The starting design is a 74-residue minibinder that sits against 6-phosphogluconolactonase from an unclassified Streptomyces. All structures and binding effects described here are predicted by a model, and none is an experimental result.

Target sequence: MHFYTFDEVPLAGRERGLTLSALYEHLFGPGGVPEANIHPLTVADHASVARELHGNGGLDLMLIGLGADGHFCGNMPYATRFDQETYTYEFQDSYPWYEDALRLLPDPAEVPSRVVTMGAAMLAKVRRLVLIVSGAAKADALAGMLEREISTDFPATILRTHPNLVVVADREAASRLG

Starting design: NDDDEEEITYDISSEDLLDVILAILSEDPGATAEQYESDAEIILKAINALLDAGKPVIAILFVGGKTYKIAITN

The binder's second strand pairs with a target strand, with Pro56, Ile58, Ile60 and Phe62 making backbone hydrogen bonds to the target's Arg171, Ala169, Val167 and Leu165, respectively. Alongside, its second helix lays Ile42, Ile43, Ala46, Ile47 and Leu50 over a hydrophobic patch that includes the target's Leu61, Ile132, Val166 and Val168. The binder's Asp39 forms salt bridges with the target's Arg127 and Arg128. Mutations below are all in the binder, and each mutant is built on and compared with the current lead, the best design up to that point.

With glycine in place of Thr73, predicted affinity is higher. This loop threonine has no steady target contact, and the glycine only grazes the target's Arg171, but the binder's Asn74 gains a hydrogen bond to that arginine. A more flexible tail may let it reach. The binder's Leu50 loses contact with the target's Val168. This mutant becomes the current lead.

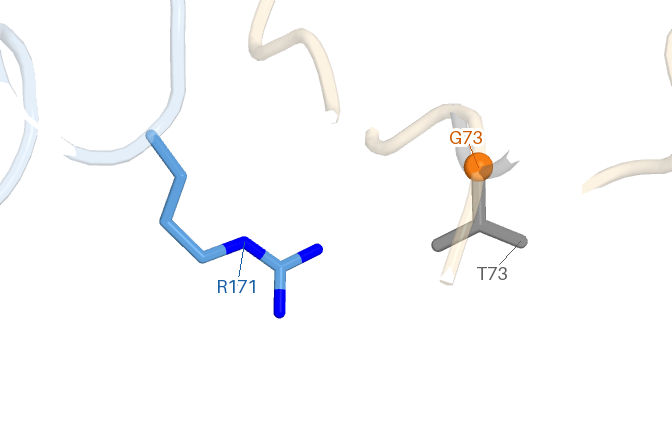
Glycine in place of Thr73 near the target's Arg171, with the old side chain in gray, the new residue in orange and target residues in blue. Only one of the repeated predictions is pictured each time, with dashes for its possible hydrogen bonds; only those that persist from model to model count as bonds in the text.

Arginine in place of Asp39, glutamine in place of Ile42, valine in place of Ile43 and leucine in place of Lys55 together come out far behind in the prediction. No reliable binding pose emerges. Arg39 would face the target's arginines with a like charge, and the isoleucine replacements could weaken the helix's packing. Leucine also cannot reproduce Lys55's salt bridge to the target's Asp170 or its hydrogen bond to Ser134. Any of these may contribute.

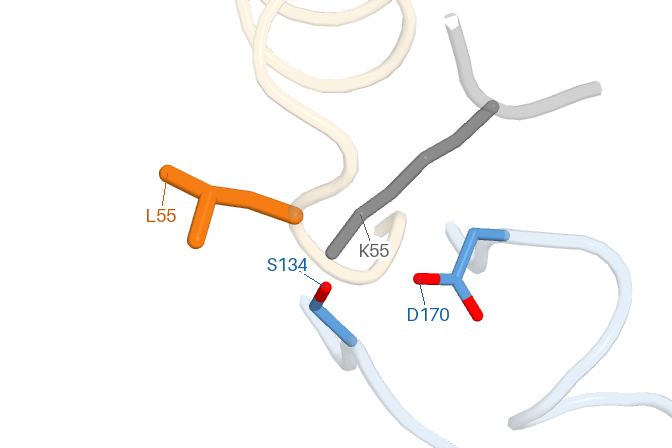
Leucine in place of Lys55, overlaid on the lead's pose beside the target's Ser134 and Asp170.

A mutant with asparagine in place of Asp39, valine in place of Ile47, glutamine in place of Leu61 and arginine in place of Lys69 is strongly disfavored by the calculation. Its placement is uncertain. It gives up the charge that pairs with the target's arginines and shrinks or makes polar the side chains resting on the target's Val168 and Val166. Lys69, on the third strand, has little contact to lose.

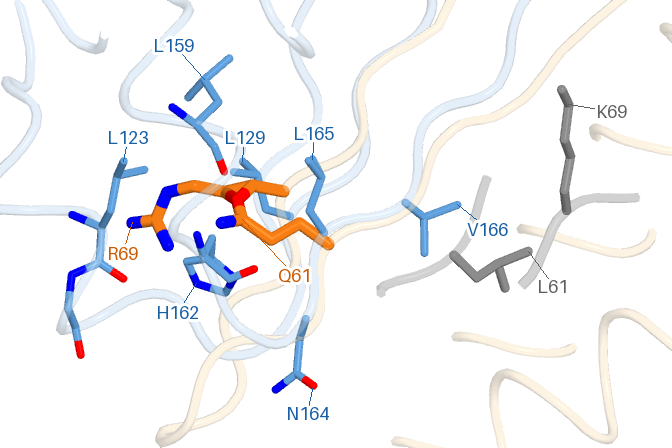
Glutamine in place of Leu61 and arginine in place of Lys69, overlaid on the lead's pose, with target residues including Leu165 and Val166.

Lysine in place of Ala46 is predicted to be harmless, with no clear gain. The helix alanine touches the target's Ile132 and Val168, whereas lysine reaches Leu63 and Ile132, probably using its hydrocarbon stem. The binder's Asp28 gains a hydrogen bond to the target's Asn164, but its Asp39 comes near the target's like-charged Asp60. These changes may cancel, and the lead stays.

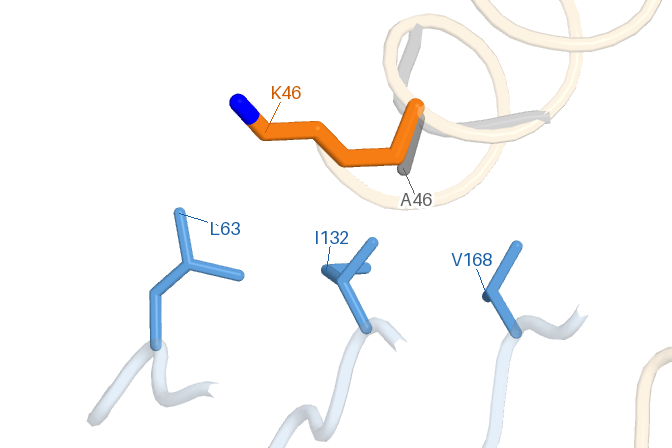
Lysine in place of Ala46, with the target's Leu63, Ile132 and Val168.

Tyrosine in place of Leu50 leaves predicted affinity about the same. Leucine lies against the target's Ala169 and Asp170. Tyrosine covers Ile132, Val168 and Asp170 and hydrogen-bonds to Ser134 and the Val133 backbone. Possibly offsetting this, the binder's Ala46 loses the target's Ile132 and its Asn74 loses Arg171. The mutation is not kept.

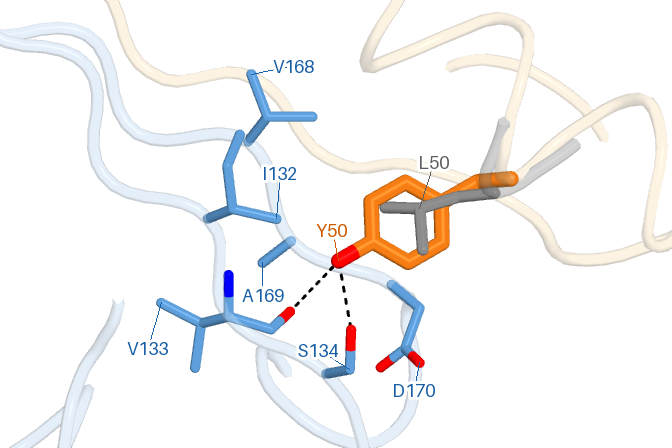
Tyrosine in place of Leu50, with target residues including Ile132, Val133, Ser134 and Asp170.

Glutamate in place of Asp39, lysine in place of Ile60, glutamine in place of Leu61 and leucine in place of Asn74 are expected to hurt badly as a set. The model finds no convincing pose. Position 39 stays acidic, but the pairing strand trades hydrophobic side chains for polar ones, and Leu74 lacks the amide that can bond to the target's Arg171. Their separate effects are unknown.

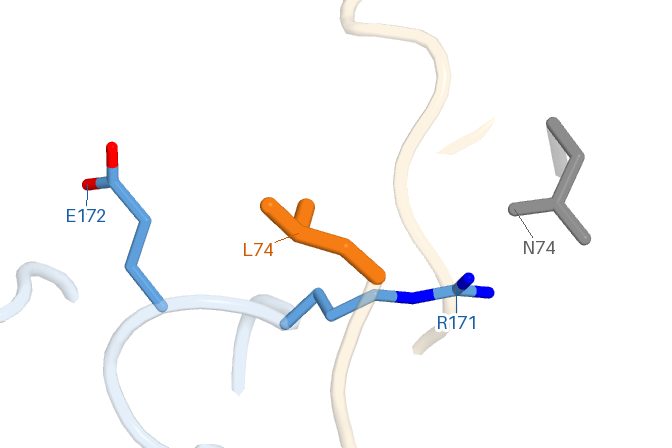
Leucine in place of Asn74, overlaid on the lead's pose near the target's Arg171 and Glu172.

Asparagine in place of Ile47 gives much lower predicted affinity. Isoleucine sits snugly on the target's Val168, which asparagine hardly reaches, and the binder's Asn74 loses its bond to the target's Arg171. The binder's Leu50 regains the target's Val168 and its Lys55 forms a salt bridge with the target's Glu172, apparently too little to make up for a polar group on the hydrophobic face of the helix.

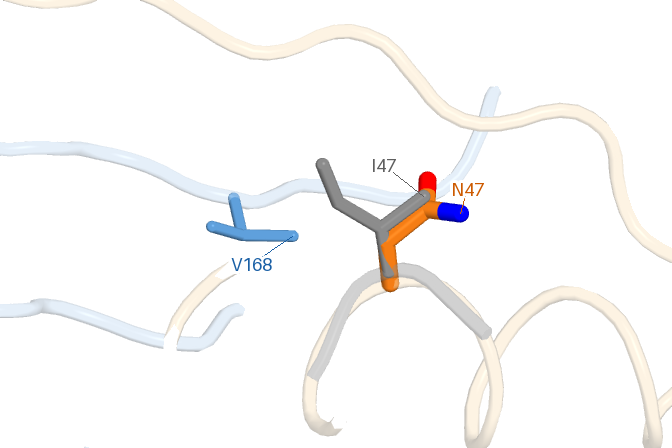
Asparagine in place of Ile47, opposite the target's Val168.

The combination of valine in place of Leu25, isoleucine in place of Val57, lysine in place of Ile58 and alanine in place of Asn74 is predicted to be very harmful. No dependable complex results. In the lead, Leu25 and Val57 only skim the target, while Ile58 rests on the target's Ala174 and Asn74 bonds to its Arg171. A charge at position 58 is a plausible cause, though it is not tested alone.

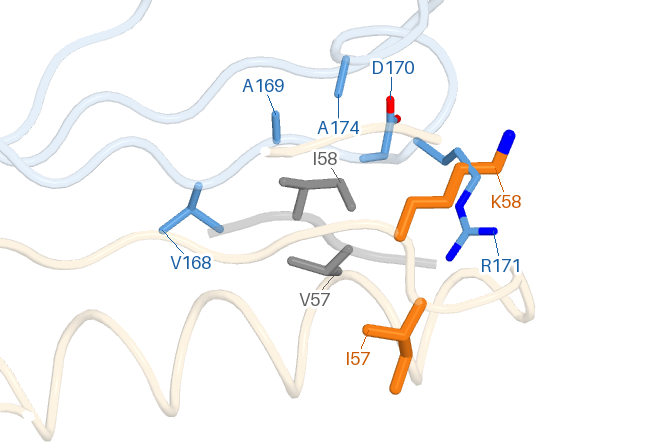
Lysine in place of Ile58 and isoleucine in place of Val57, overlaid on the lead's pose, with target residues including Ala169 and Ala174.

Tyrosine in place of Val57 falls far behind in the prediction. Both residues merely brush the target around Ala169 and Asp170. However, the binder's Ala46 slips off the target's Val168, and its Leu50 and Lys55 stop resting on the target's Asp170, although Leu50 picks up Ile132. The bulky ring may push the helix and adjoining loop out of position.

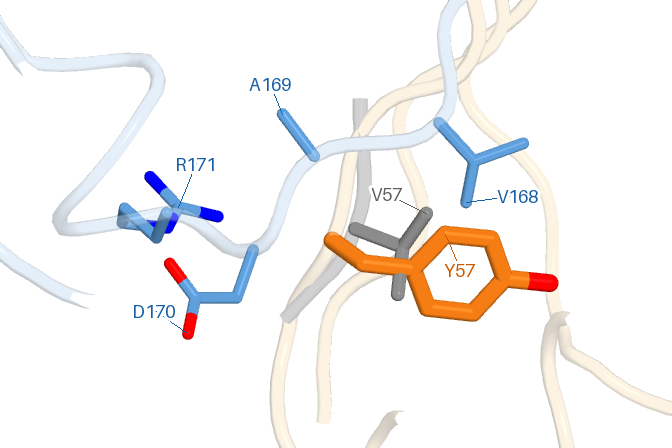
Tyrosine in place of Val57, with the target's Val168, Ala169, Asp170 and Arg171.

With aspartate in place of Lys55, alanine in place of Val57, phenylalanine in place of Ile60 and arginine in place of Phe62, predicted affinity is far lower. The binding mode is unresolved. Asp55 could repel the target's Asp170, and Arg62 puts a charge where a ring lay against the target's Leu165. The size changes at 57 and 60 may also disturb the pairing strand.

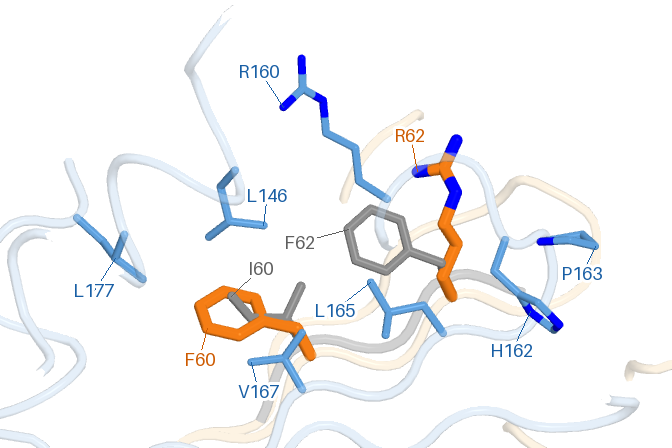
Arginine in place of Phe62 and phenylalanine in place of Ile60, with target residues including Leu146, Leu165 and Val167.

Leucine in place of Phe62 is essentially neutral in the calculation. It keeps both the backbone hydrogen bond and the side-chain contact with the target's Leu165, suggesting that a hydrophobic residue here need not be aromatic. The lead retains phenylalanine.

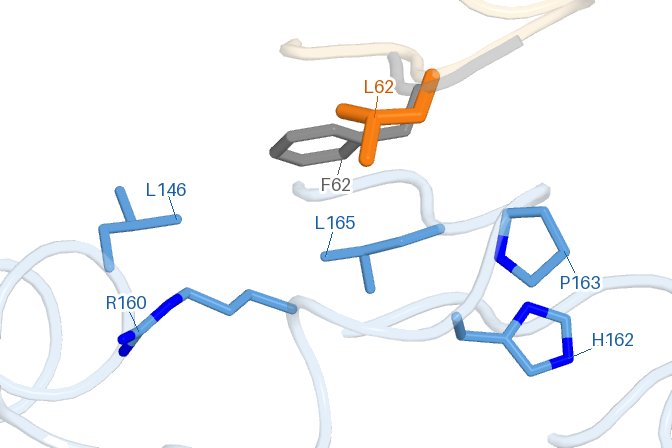
Leucine in place of Phe62, with target residues including Leu146, Pro163 and Leu165.

The calculation strongly disfavors leucine in place of Asp28. Either side chain in this loop makes only glancing contact with the target's Asn164. The binder's Asn74 loses the target's Arg171 and its Leu50 regains Val168, but these shifts do not explain so large a drop.

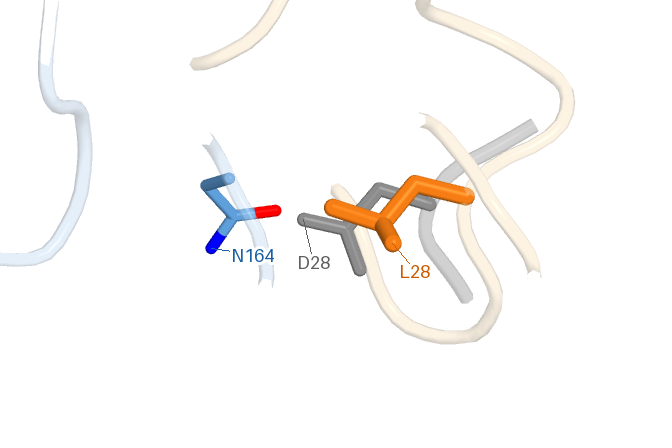
Leucine in place of Asp28, near the target's Asn164.

Aspartate in place of Ile43 is expected to hurt severely. The model can no longer place the binder with confidence. Isoleucine covers the target's Val166, and burying a carboxylate against that nonpolar surface would probably cost its hydration with little in return.

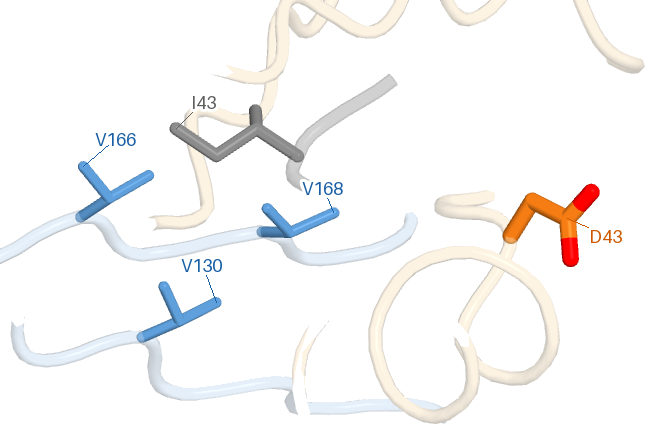
Aspartate in place of Ile43, overlaid on the lead's pose by the target's Val130, Val166 and Val168.

Tryptophan in place of Leu25, glycine in place of Ile42, tryptophan in place of Ile60 and leucine in place of Phe62 are jointly predicted to be very harmful. No trustworthy pose remains. Leu62 is tolerated alone, so suspicion falls on the others. Glycine removes the side chain that meets the target's Leu61 and may loosen the helix, while either tryptophan could cause crowding.

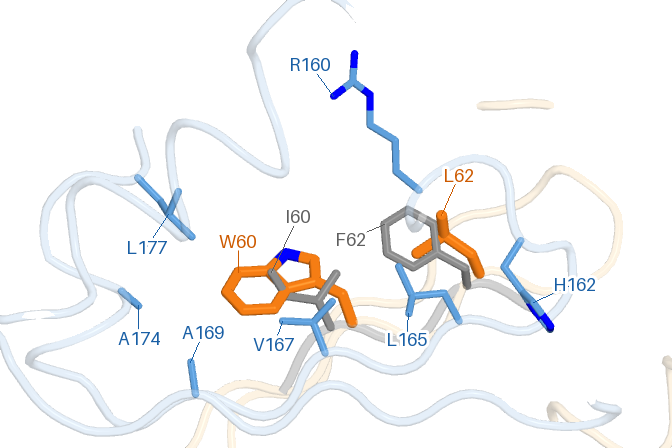
Tryptophan in place of Ile60 and leucine in place of Phe62, with target residues including Leu165, Val167 and Leu177.

Glutamate in place of Gln35, lysine in place of Ala46, leucine in place of Ile58 and aspartate in place of Ala71 together come out ahead in the prediction. Glu35 keeps glutamine's contact with the target's Arg127, Lys46 again reaches Leu63 and Ile132, and Leu58 preserves the contacts with Ala169 and Ala174. On the third strand, where alanine had no steady partner, Asp71 forms a salt bridge with the target's Arg171, and the binder's Asn74 lets go of it. The binder's Asp28 also gains a salt bridge to the target's Arg128. Better charge matching is a reasonable explanation, but only Lys46 has been tried alone, and it is neutral. All four mutations are kept.

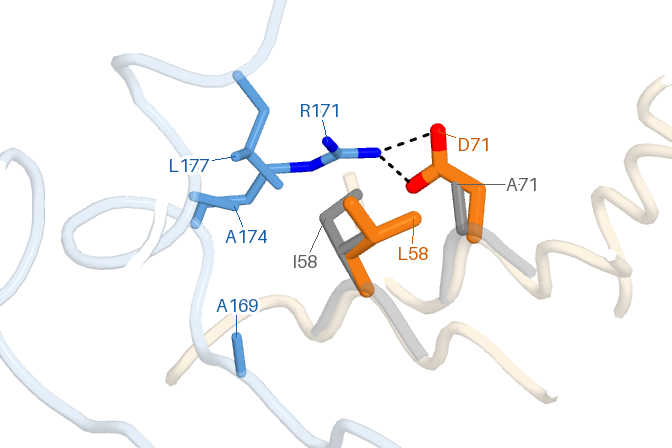
Leucine in place of Ile58 and aspartate in place of Ala71, with the target's Ala169, Arg171, Ala174 and Leu177.

This mutant, which also carries Gly73, is the best design overall. It has a confidently modelled interface and much higher predicted affinity than the starting design.

Final design: NDDDEEEITYDISSEDLLDVILAILSEDPGATAEEYESDAEIILKKINALLDAGKPVLAILFVGGKTYKIDIGN

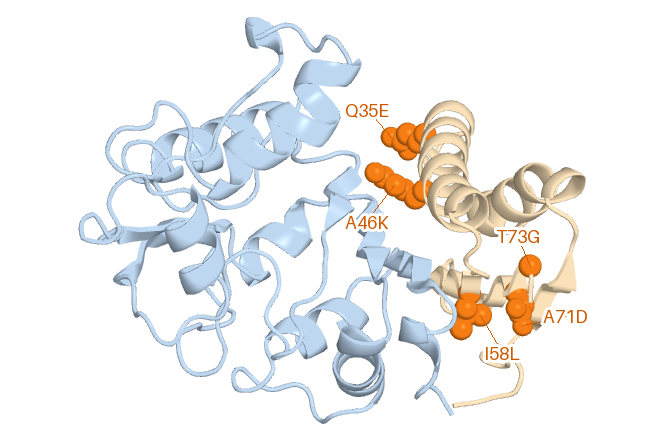
The final complex, with the target in pale blue, the binder in pale orange and side chains that differ from the start as orange spheres.

For this target, the predictions favor a binder strand paired along the target's Leu165 to Arg171, with hydrophobic side chains at binder positions 58, 60, 61 and 62. Phenylalanine or leucine serves at 62, and valine does far better than tyrosine at 57. The helix should cover the target's Leu61, Val166 and Val168 with nonpolar residues at 42, 43 and 47. The clearest evidence is at 43 and 47, where a charged or polar replacement alone is heavily disfavored. Positions 46 and 50 accept larger residues.

Around this core, the favored design matches the target's charges: Asp28, Glu35 and Asp39 lie by the target's Arg127 and Arg128, Asp71 pairs with its Arg171, and Lys55 with its Asp170. Glycine at 73 is expected to help. The predictions argue against leucine at 28 and, less directly because the evidence comes from combined mutations, against reversing the charge at 39 or 55 or putting polar or very bulky side chains on the pairing strand.